A lone methionine sits among leucines and valines toward one end of a helical site on subunit G of the V-type proton ATPase from Escallonia herrerae. Toward the other end, the site is rich in glutamate and lysine. A three-helix minibinder of 92 residues was modelled against this surface.

Target sequence, possibly one domain of the protein: METNMRQGGVQQLLFAEQEAQQIVSAAKSGKMGRLRQAKEDADKEVTEYRGQMEREFQKKLAESSGDSGANVKRLEQETEAKINHLKTEAGRTNKNVAHMLLKQVTTVKN

Starting binder: SNDELIKQLEEVIKQSDDQIKQVEELIEKVESSGEESEEYMIPLKELKKQVKKQRSVAIDLRELVAENPDGDPEKYYDKLIKLLKKLLKIVS

Predicted structure:
């Protein structure tokens, strides 16, 4: 039984194992890069969302301040308050879901 | 933990259901007043649509989290990004 043939087979297995480890490591690095990009994209979209919500809030504040009293009583003021409360609560719910999504996107599984 | 996240999402879904019911009650009140005002009806219908889409995203996230402990991580994160984009379009 030739010792050299057994050593040659073991050396080929070691080279294959090292090459497989390099392939796995490269795939993990590519995955980390895609996850980093996804986080950056999500952060950018959340920032744009927050800016849009603030502009909408300021727009509604300005409209309420300049509103004429002539038609304000067609519906009861309590109905308008309920609408504004629901908008606020829906906005908080939206933020919660966005935070949950962002946290999941940025959590790296080892 | 995934169990805690699922519990939080179930609370969000419940909150969304309550918000939808309250919006629908206001829509009926405005309609039953005998005069439809675009000042109130348009933002109410938009709010209803917004909350329904938020609820749908929360449901989809709950299902994704519940079914994914053995799934492909890249597909998991791709689906998370799709849900985040869907949520952000609700606002625009």
């Amino acid at each position: 039984m030739e010792t050299n043939m057994r050593q040659g087979g073991v050396q080929q297995l070691l080279f294959a194992e090292q090459e497989a480890q390099q392939i796995v490591s490269a795939a993990k690095s590519g995955k980390m890069g895609r996850l980093r990009q996804a986080k950056e994209d999500a952060d950018k979209e959340v920032t744009e969302y927050r800016g849009q919500m603030e502009r909408e809030f300021q727009k509604k504040l300005a409209e309420s301040s300049g509103d004429s009293g002539a038609n304000v009583k067609r519906l009861e003021q309590e109905t308008e308050a309920k609408i504004n409360h629901l908008k606020t609560e829906a906005g908080r719910t939206n933020k919660n879901v966005a935070h949950m999504l962002l946290k999941q996107v940025t959590t790296v599984k080892n | 933990s995934n169990d805690e996240l699922i519990k939080q999402l179930e609370e969000v879904i419940k909150q969304s259901d309550d918000q939808i019911k309250q919006v629908e009650e206001l829509i009926e009140k405005v309609e039953s007043s005998g005069e439809e005002s675009e000042e109130y009806m348009i933002p109410l219908k938009e709010l209803k649509k917004q909350v329904k889409k938020q609820r749908s995203v929360a449901i989809d996230l709950r299902e994704l989290v519940a079914e994914n402990p053995d799934g492909d991580p890249e597909k998991y994160y791709d689906k998370l990004i799709k849900l985040l984009k869907k949520l952000l379009k609700i606002v625009s």

Nothing here was measured: the structures were computed, and every judgement of binding was drawn from them. Each variant was made from, and compared with, the best design up to that point, called the reference.

The first variant, Q22F/L44F, was a poorer predicted binder than the starting design. The binder's Q22, in helix 1, had rested against the target's L86, and its L44, in helix 2, against the target's I83. The phenylalanines kept those partners and reached the target's K82 and T79, respectively. However, the binder shifted, and its E74 lost a salt bridge to the target's R34. The rigid rings may have been too bulky for the original fit.

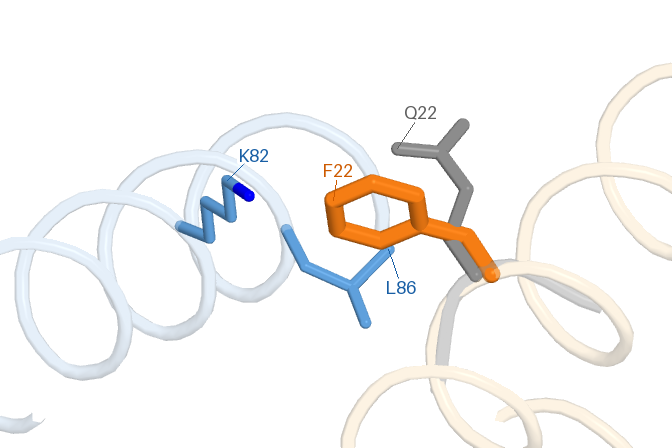
Q22F beside the target's K82 and L86, with the old binder overlaid on the new pose; the old side chain is gray, the new one orange and target residues blue. Each close-up shows one of several predicted models, with close polar atoms joined by dashes; the discussion ignores those that don't recur across predictions.

E74D/K85N, both in helix 3, left predicted affinity about the same. The binder's E74 had touched the target's K31 and paired with its R34, but the shorter aspartate held neither. The binder's K85 had only grazed the target's E45, and asparagine found no steady partner. The salt bridge appeared dispensable, as solvent-exposed ion pairs often are.

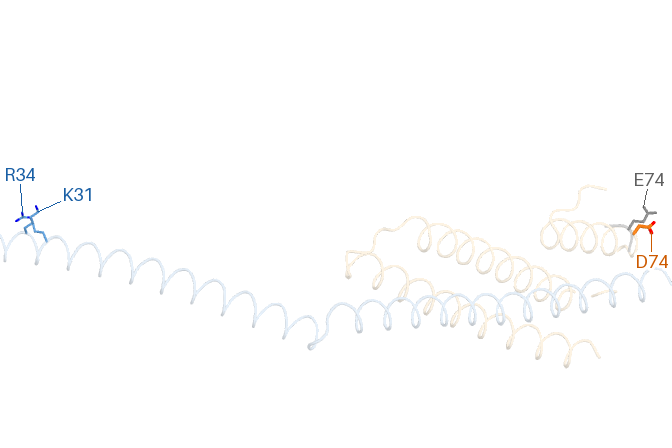
E74D with the target's K31 and R34.

With L47Y/E74D, predicted affinity was lower. The binder's L47, in helix 2, had lain against the target's L86 and K87, whereas tyrosine kept only K87. The pose moved, and the binder's L26 parted from the target's I83. D74 again lacked a partner, but that had been tolerated in the previous variant, making the large, polar-tipped ring at position 47 the likelier cause.

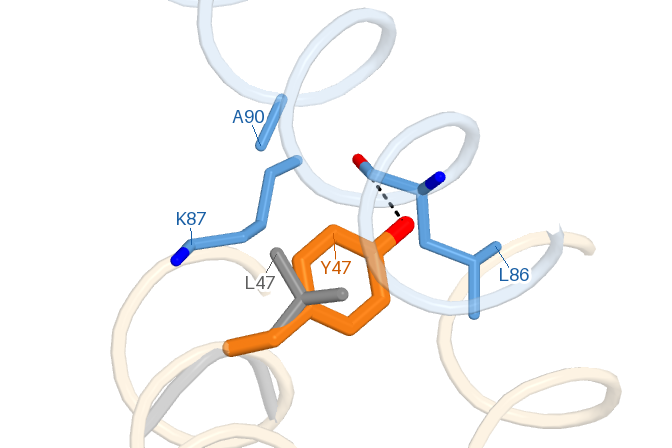
L47Y near the target's L86, K87 and A90, with the old binder overlaid on the new pose.

P43R/A58T/V91F gave a better predicted binder and became the reference. In helix 2, the binder's P43 had brushed the target's K87, while arginine formed a salt bridge with the target's E80. Threonine at position 58 lightly touched the target's V97, where alanine had made no steady contact. Near the binder's C terminus, V91 had met the target's Y49 and M53; in the shifted pose, F91 lay against the target's A90 and N94. A small alanine plausibly leaves room for a ring to lie close to the helix, although this variant could not separate the three contributions.

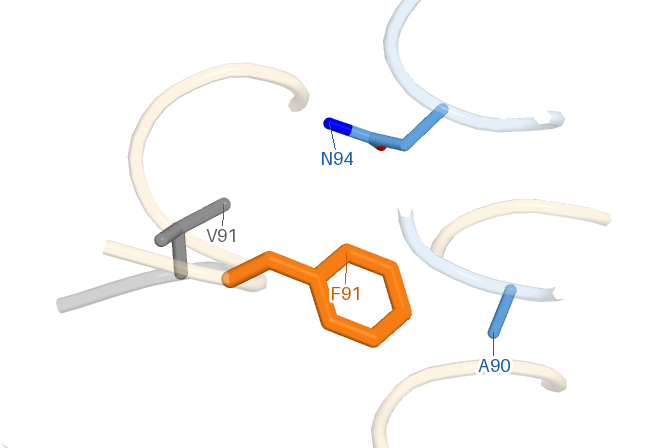
V91F with the target's A90 and N94, the old binder overlaid on the new pose.

Predicted affinity held steady with E39K/R43A/V51T. Alanine removed the binder's new salt bridge to the target's E80, which the binder's Y40 now touched. Binder position 39 had no steady contact with either charge, and position 51 skimmed the target's A90 as valine or threonine. This suggested that the earlier gain had not depended on the arginine's ion pair.

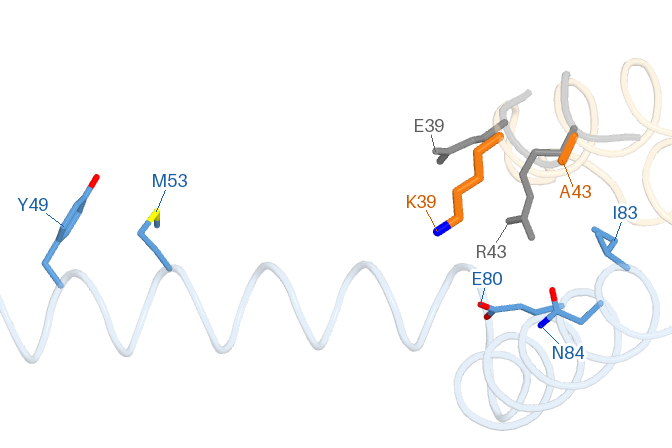
R43A and E39K, shown with the target's Y49, M53, E80, I83 and N84.

R43K/S92P was a comparable predicted binder to the reference. Lysine preserved the positive charge but made only glancing contact with the target's E80, in place of arginine's salt bridge. At the binder's final residue, proline brushed the target's E45, where serine had no steady partner. Again, the ion pair seemed to matter little.

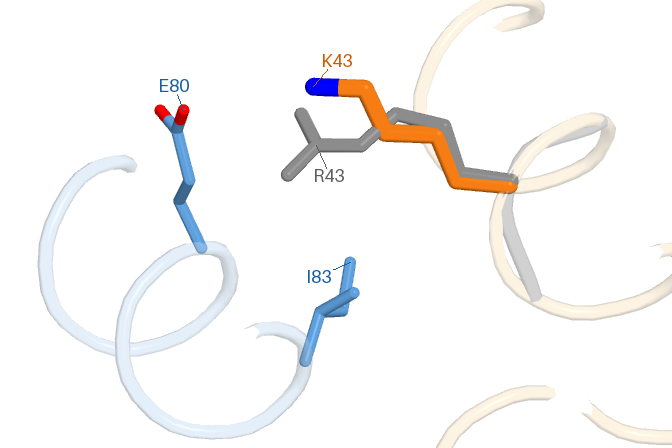
R43K near the target's E80 and I83, with the old binder overlaid on the new pose.

L26E/E39D made no appreciable difference to predicted affinity. The binder's L26, in helix 1, had touched the target's K82 and I83. Glutamate kept only K82 and formed no salt bridge with it, while binder position 39 stayed clear of the target. A neighbouring lysine may have made the acid acceptable where a hydrophobic side chain had been.

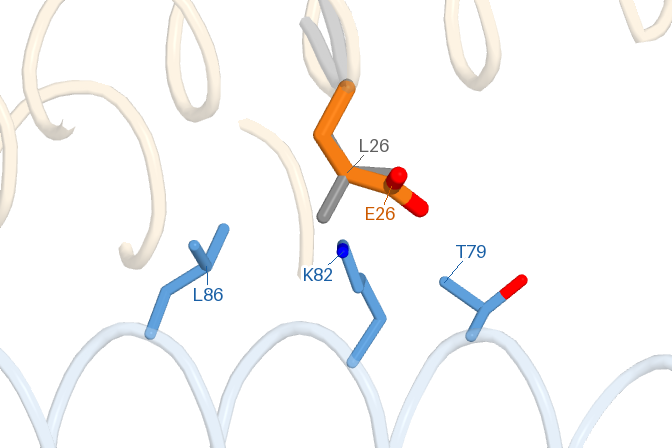
L26E beside the target's T79, K82 and L86, with the old binder overlaid on the new pose.

V12E/E35M raised predicted affinity and was carried forward as the new reference. In helix 1, the binder's V12 had touched only the target's V97. The longer glutamate kept that contact, extended to the target's N96 and M100, and hydrogen-bonded to N96. In the binder's first loop, E35 had sat close to the target's E76, a like charge; methionine removed that apparent repulsion and lay against the target's L75 and E76. The binder's Q54 also gained hydrogen bonds to the target's N94 and the backbone of its A90. Both changes made chemical sense, and either or both could have produced the gain.

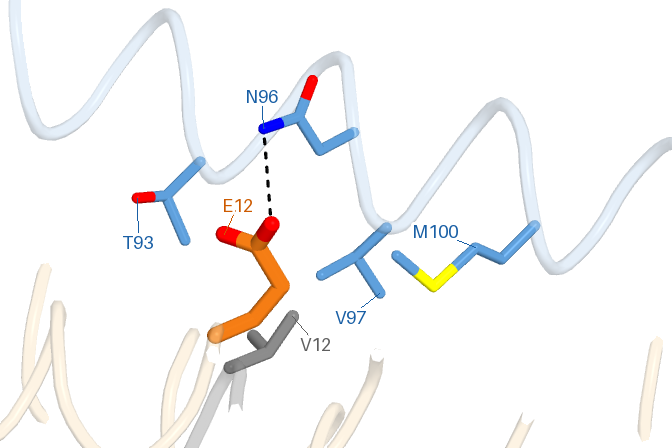
V12E with the target's T93, N96, V97 and M100.

E12L/Q19N/L87Y was a far poorer predicted binder. Leucine at binder position 12 still touched the target's N96 and V97 and added T93, but gave up M100 and the hydrogen bond. The binder's Q19 had spanned the target's L86, E89 and A90, hydrogen-bonding to T93 and the backbone of E89; asparagine, one methylene shorter, only grazed these residues. In helix 3, the binder's L87 had fitted against the target's N94, V97, A98 and L101, and tyrosine retained just N94 and V97. All three helices lost contacts together, so no single change could be blamed.

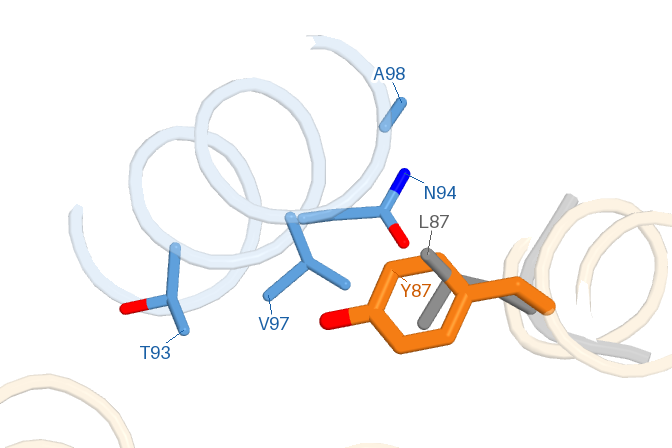
L87Y among the target's T93, N94, V97 and A98, with the old binder overlaid on the new pose.

For N2P/Y77A/K85M, predicted affinity was essentially unchanged. The binder's Y77, in helix 3, had covered the target's V105 and V108, whereas alanine merely brushed the target's K109. Binder positions 2 and 85 made no steady contact before or after. That a whole ring could be removed suggested that this end of the interface contributed little.

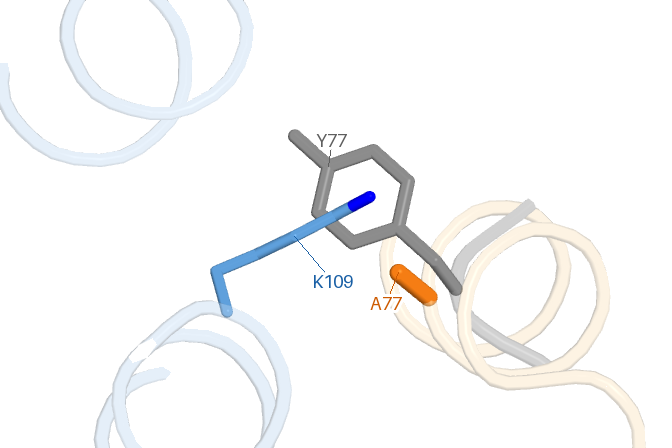
Y77A near the target's K109, with the old binder overlaid on the new pose.

Q15G/Y40F/E67S came out level with the reference in predicted affinity. The binder's Y40, in helix 2, had rested on the target's T79 and I83. Phenylalanine kept both and added the target's E76 and E80, so the hydroxyl appeared unnecessary. Glycine at binder position 15 gave up a faint contact with the target's T93, and position 67 remained without a partner.

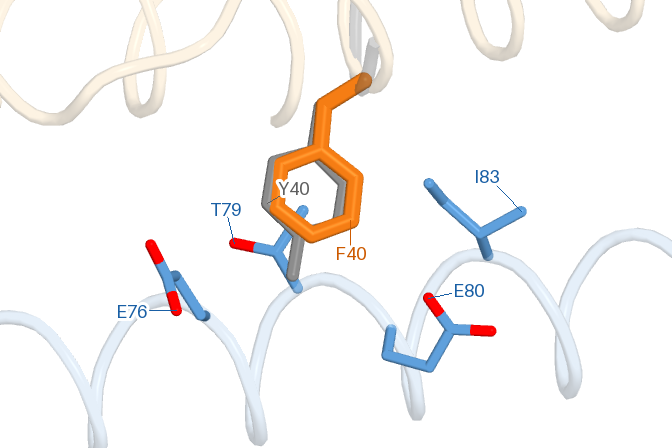
Y40F with the target's E76, T79, E80 and I83, the old binder overlaid on the new pose.

N2P/R43A was neither a better nor a poorer predicted binder. The binder's R43 had paired with the target's E80 and leaned on its I83, but had also sat near the positive charge of its K87. Alanine removed all of these, and position 2 remained out of contact. Attraction and repulsion may have roughly cancelled for the arginine.

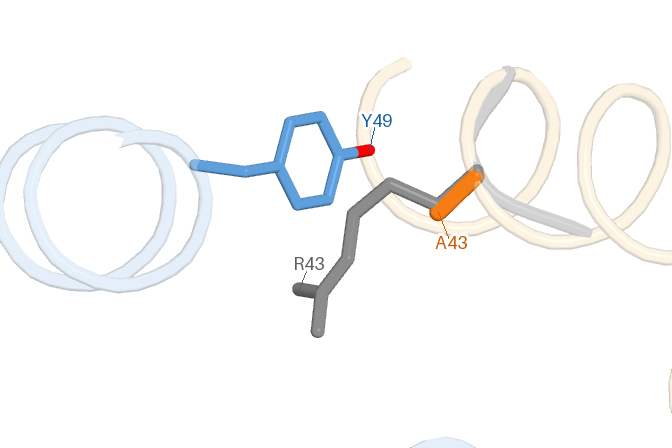
R43A shown with the target's Y49, the old binder overlaid on the new pose.

L9Y/Q54M/L80M also yielded similar predicted affinity. The binder's Q54, in helix 2, had hydrogen-bonded to the target's N94 and to the backbone at A90 and N94. Methionine lost those bonds but stayed against the target's T93 and N94. Tyrosine at binder position 9 kept leucine's contact with the target's M100 and added a hydrogen bond to its Q104. At binder position 80, methionine covered the target's L101, Q104 and V105, just as leucine had. Either the new bond offset the lost ones, or those had been worth little.

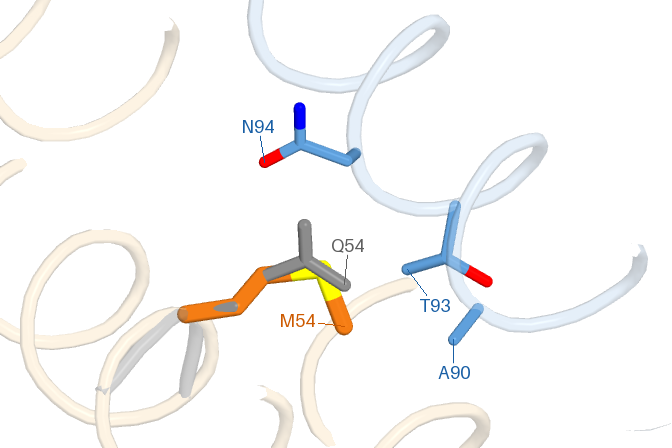
Q54M beside the target's A90, T93 and N94, with the old binder overlaid on the new pose.

Predicted affinity was much lower with Q19Y/V23W/L83I. Tyrosine at binder position 19 still bonded to the backbone of the target's E89, but lost glutamine's hydrogen bond to the target's T93 and its contact with L86. One turn along helix 1, V23 had just reached the target's L86, and tryptophan pressed against both that residue and the target's I83. Binder position 83 touched the target's L101 as leucine or isoleucine. The binder's Q54 lost its hydrogen bonds as well, perhaps because two neighbouring rings disturbed the seating of the helices. Both variants that had replaced Q19 fared badly, though each carried other changes.

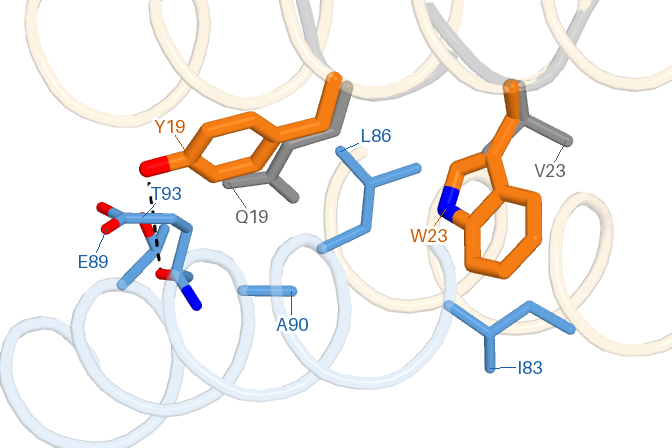
Q19Y and V23W with the target's I83, L86, E89, A90 and T93, the old binder overlaid on the new pose.

E36D/V51T did not move predicted affinity appreciably. Binder position 36, in the first loop, had no steady target contact with either acid. At position 51, threonine, which resembles valine in size and branching, kept the same light touch on the target's A90.

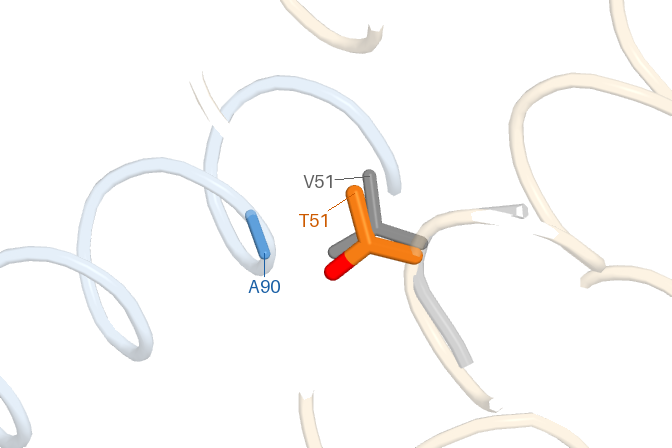
V51T next to the target's A90.

V51T/Q54S/L61A proved about as good a predicted binder as the reference. Serine at binder position 54 retained a hydrogen bond to the target's N94, but lost glutamine's backbone bonds and its contact with the target's T93. Alanine at binder position 61 still touched the target's L101, as leucine had, and T51 again skimmed the target's A90. The binder's L80 and L83 slipped away from the target's L101. This stretch of helix 2 apparently did not need large side chains.

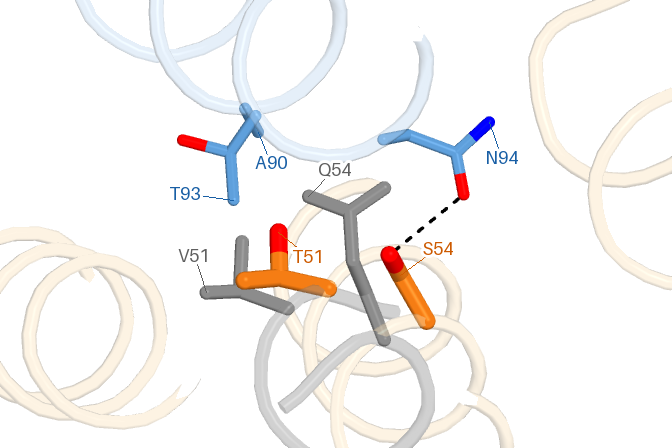
Q54S and V51T with the target's A90, T93 and N94.

With Q54L/Y77L/L83V, predicted affinity again stayed near that of the reference. Leucine at binder position 54 lay against the target's T93 and N94 without any of glutamine's hydrogen bonds. The binder's L77 kept tyrosine's contact with the target's V105 but not V108, and its V83 still reached the target's L101. Since methionine, serine and leucine had all been accepted at position 54, the glutamine's bonding network seemed optional.

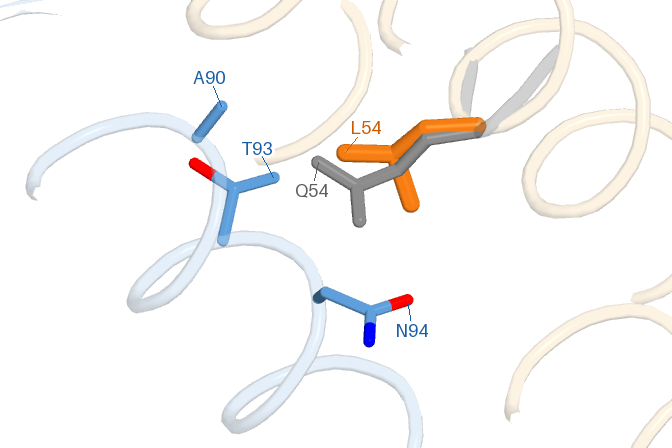
Q54L with the target's A90, T93 and N94.

L61K/L80K/F91L lowered predicted affinity sharply. The binder's L61 and L80 had both met the target's L101, and L80 had also covered its Q104 and V105. As lysines, neither reached L101: the binder's K61 moved to the target's V97, and its K80 only grazed Q104 and V105. Leucine at binder position 91 lost the ring's hold on the target's A90 and N94. The pose shifted, loosening helix 1 as well. Alanine at 61 and methionine at 80 had been tolerated, so the cost of burying charges against a hydrophobic patch was a plausible explanation, though the missing ring may have contributed.

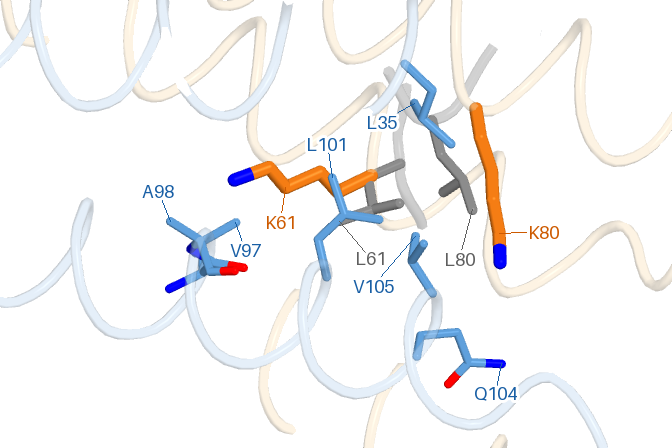
L80K and L61K with the target's L35, V97, A98, L101, Q104 and V105, the old binder overlaid on the new pose.

The best design overall therefore carried V12E/E35M/P43R/A58T/V91F. It was a better predicted binder than the starting design, and its interface was modelled with confidence.

Final binder: SNDELIKQLEEEIKQSDDQIKQVEELIEKVESSGMESEEYMIRLKELKKQVKKQRSVTIDLRELVAENPDGDPEKYYDKLIKLLKKLLKIFS

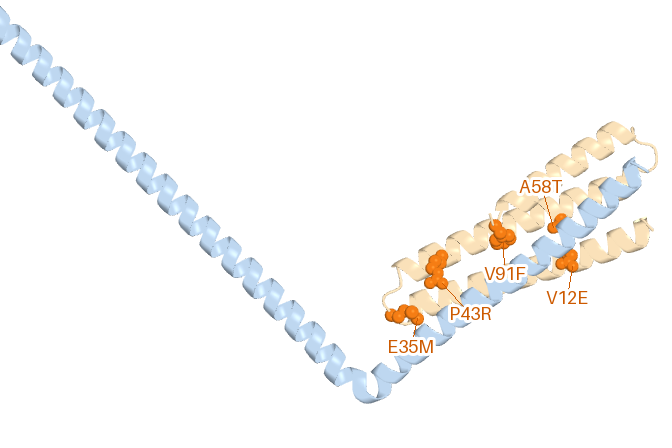
The whole final complex, with the target pale blue, the binder pale orange and the side chains that differ from the start as orange spheres.

Taken together, the predictions favored covering the target's hydrophobic patch of V97, A98, M100, L101 and V105 with uncharged, nonpolar side chains, including leucine or methionine at binder position 80 and leucine at 87. In the middle of the site, they favored glutamine at binder position 19 for the target's E89 and T93, glutamate at 12 for its N96, and phenylalanine at 91 over its A90 and N94. At the charged end, they favored methionine over glutamate at binder position 35, beside the target's E76, and retained leucines at 44 and 47 near its I83 and K87. These preferences were inferred from changes made in groups.

The salt bridges from binder positions 43 and 74, the hydrogen bonds of Q54 and the ring of Y77 all appeared expendable. What the predictions disfavored were variants that crowded new aromatic rings around the target's I83 and L86, replaced the binder's Q19 or L87, or brought lysines up against the target's L101.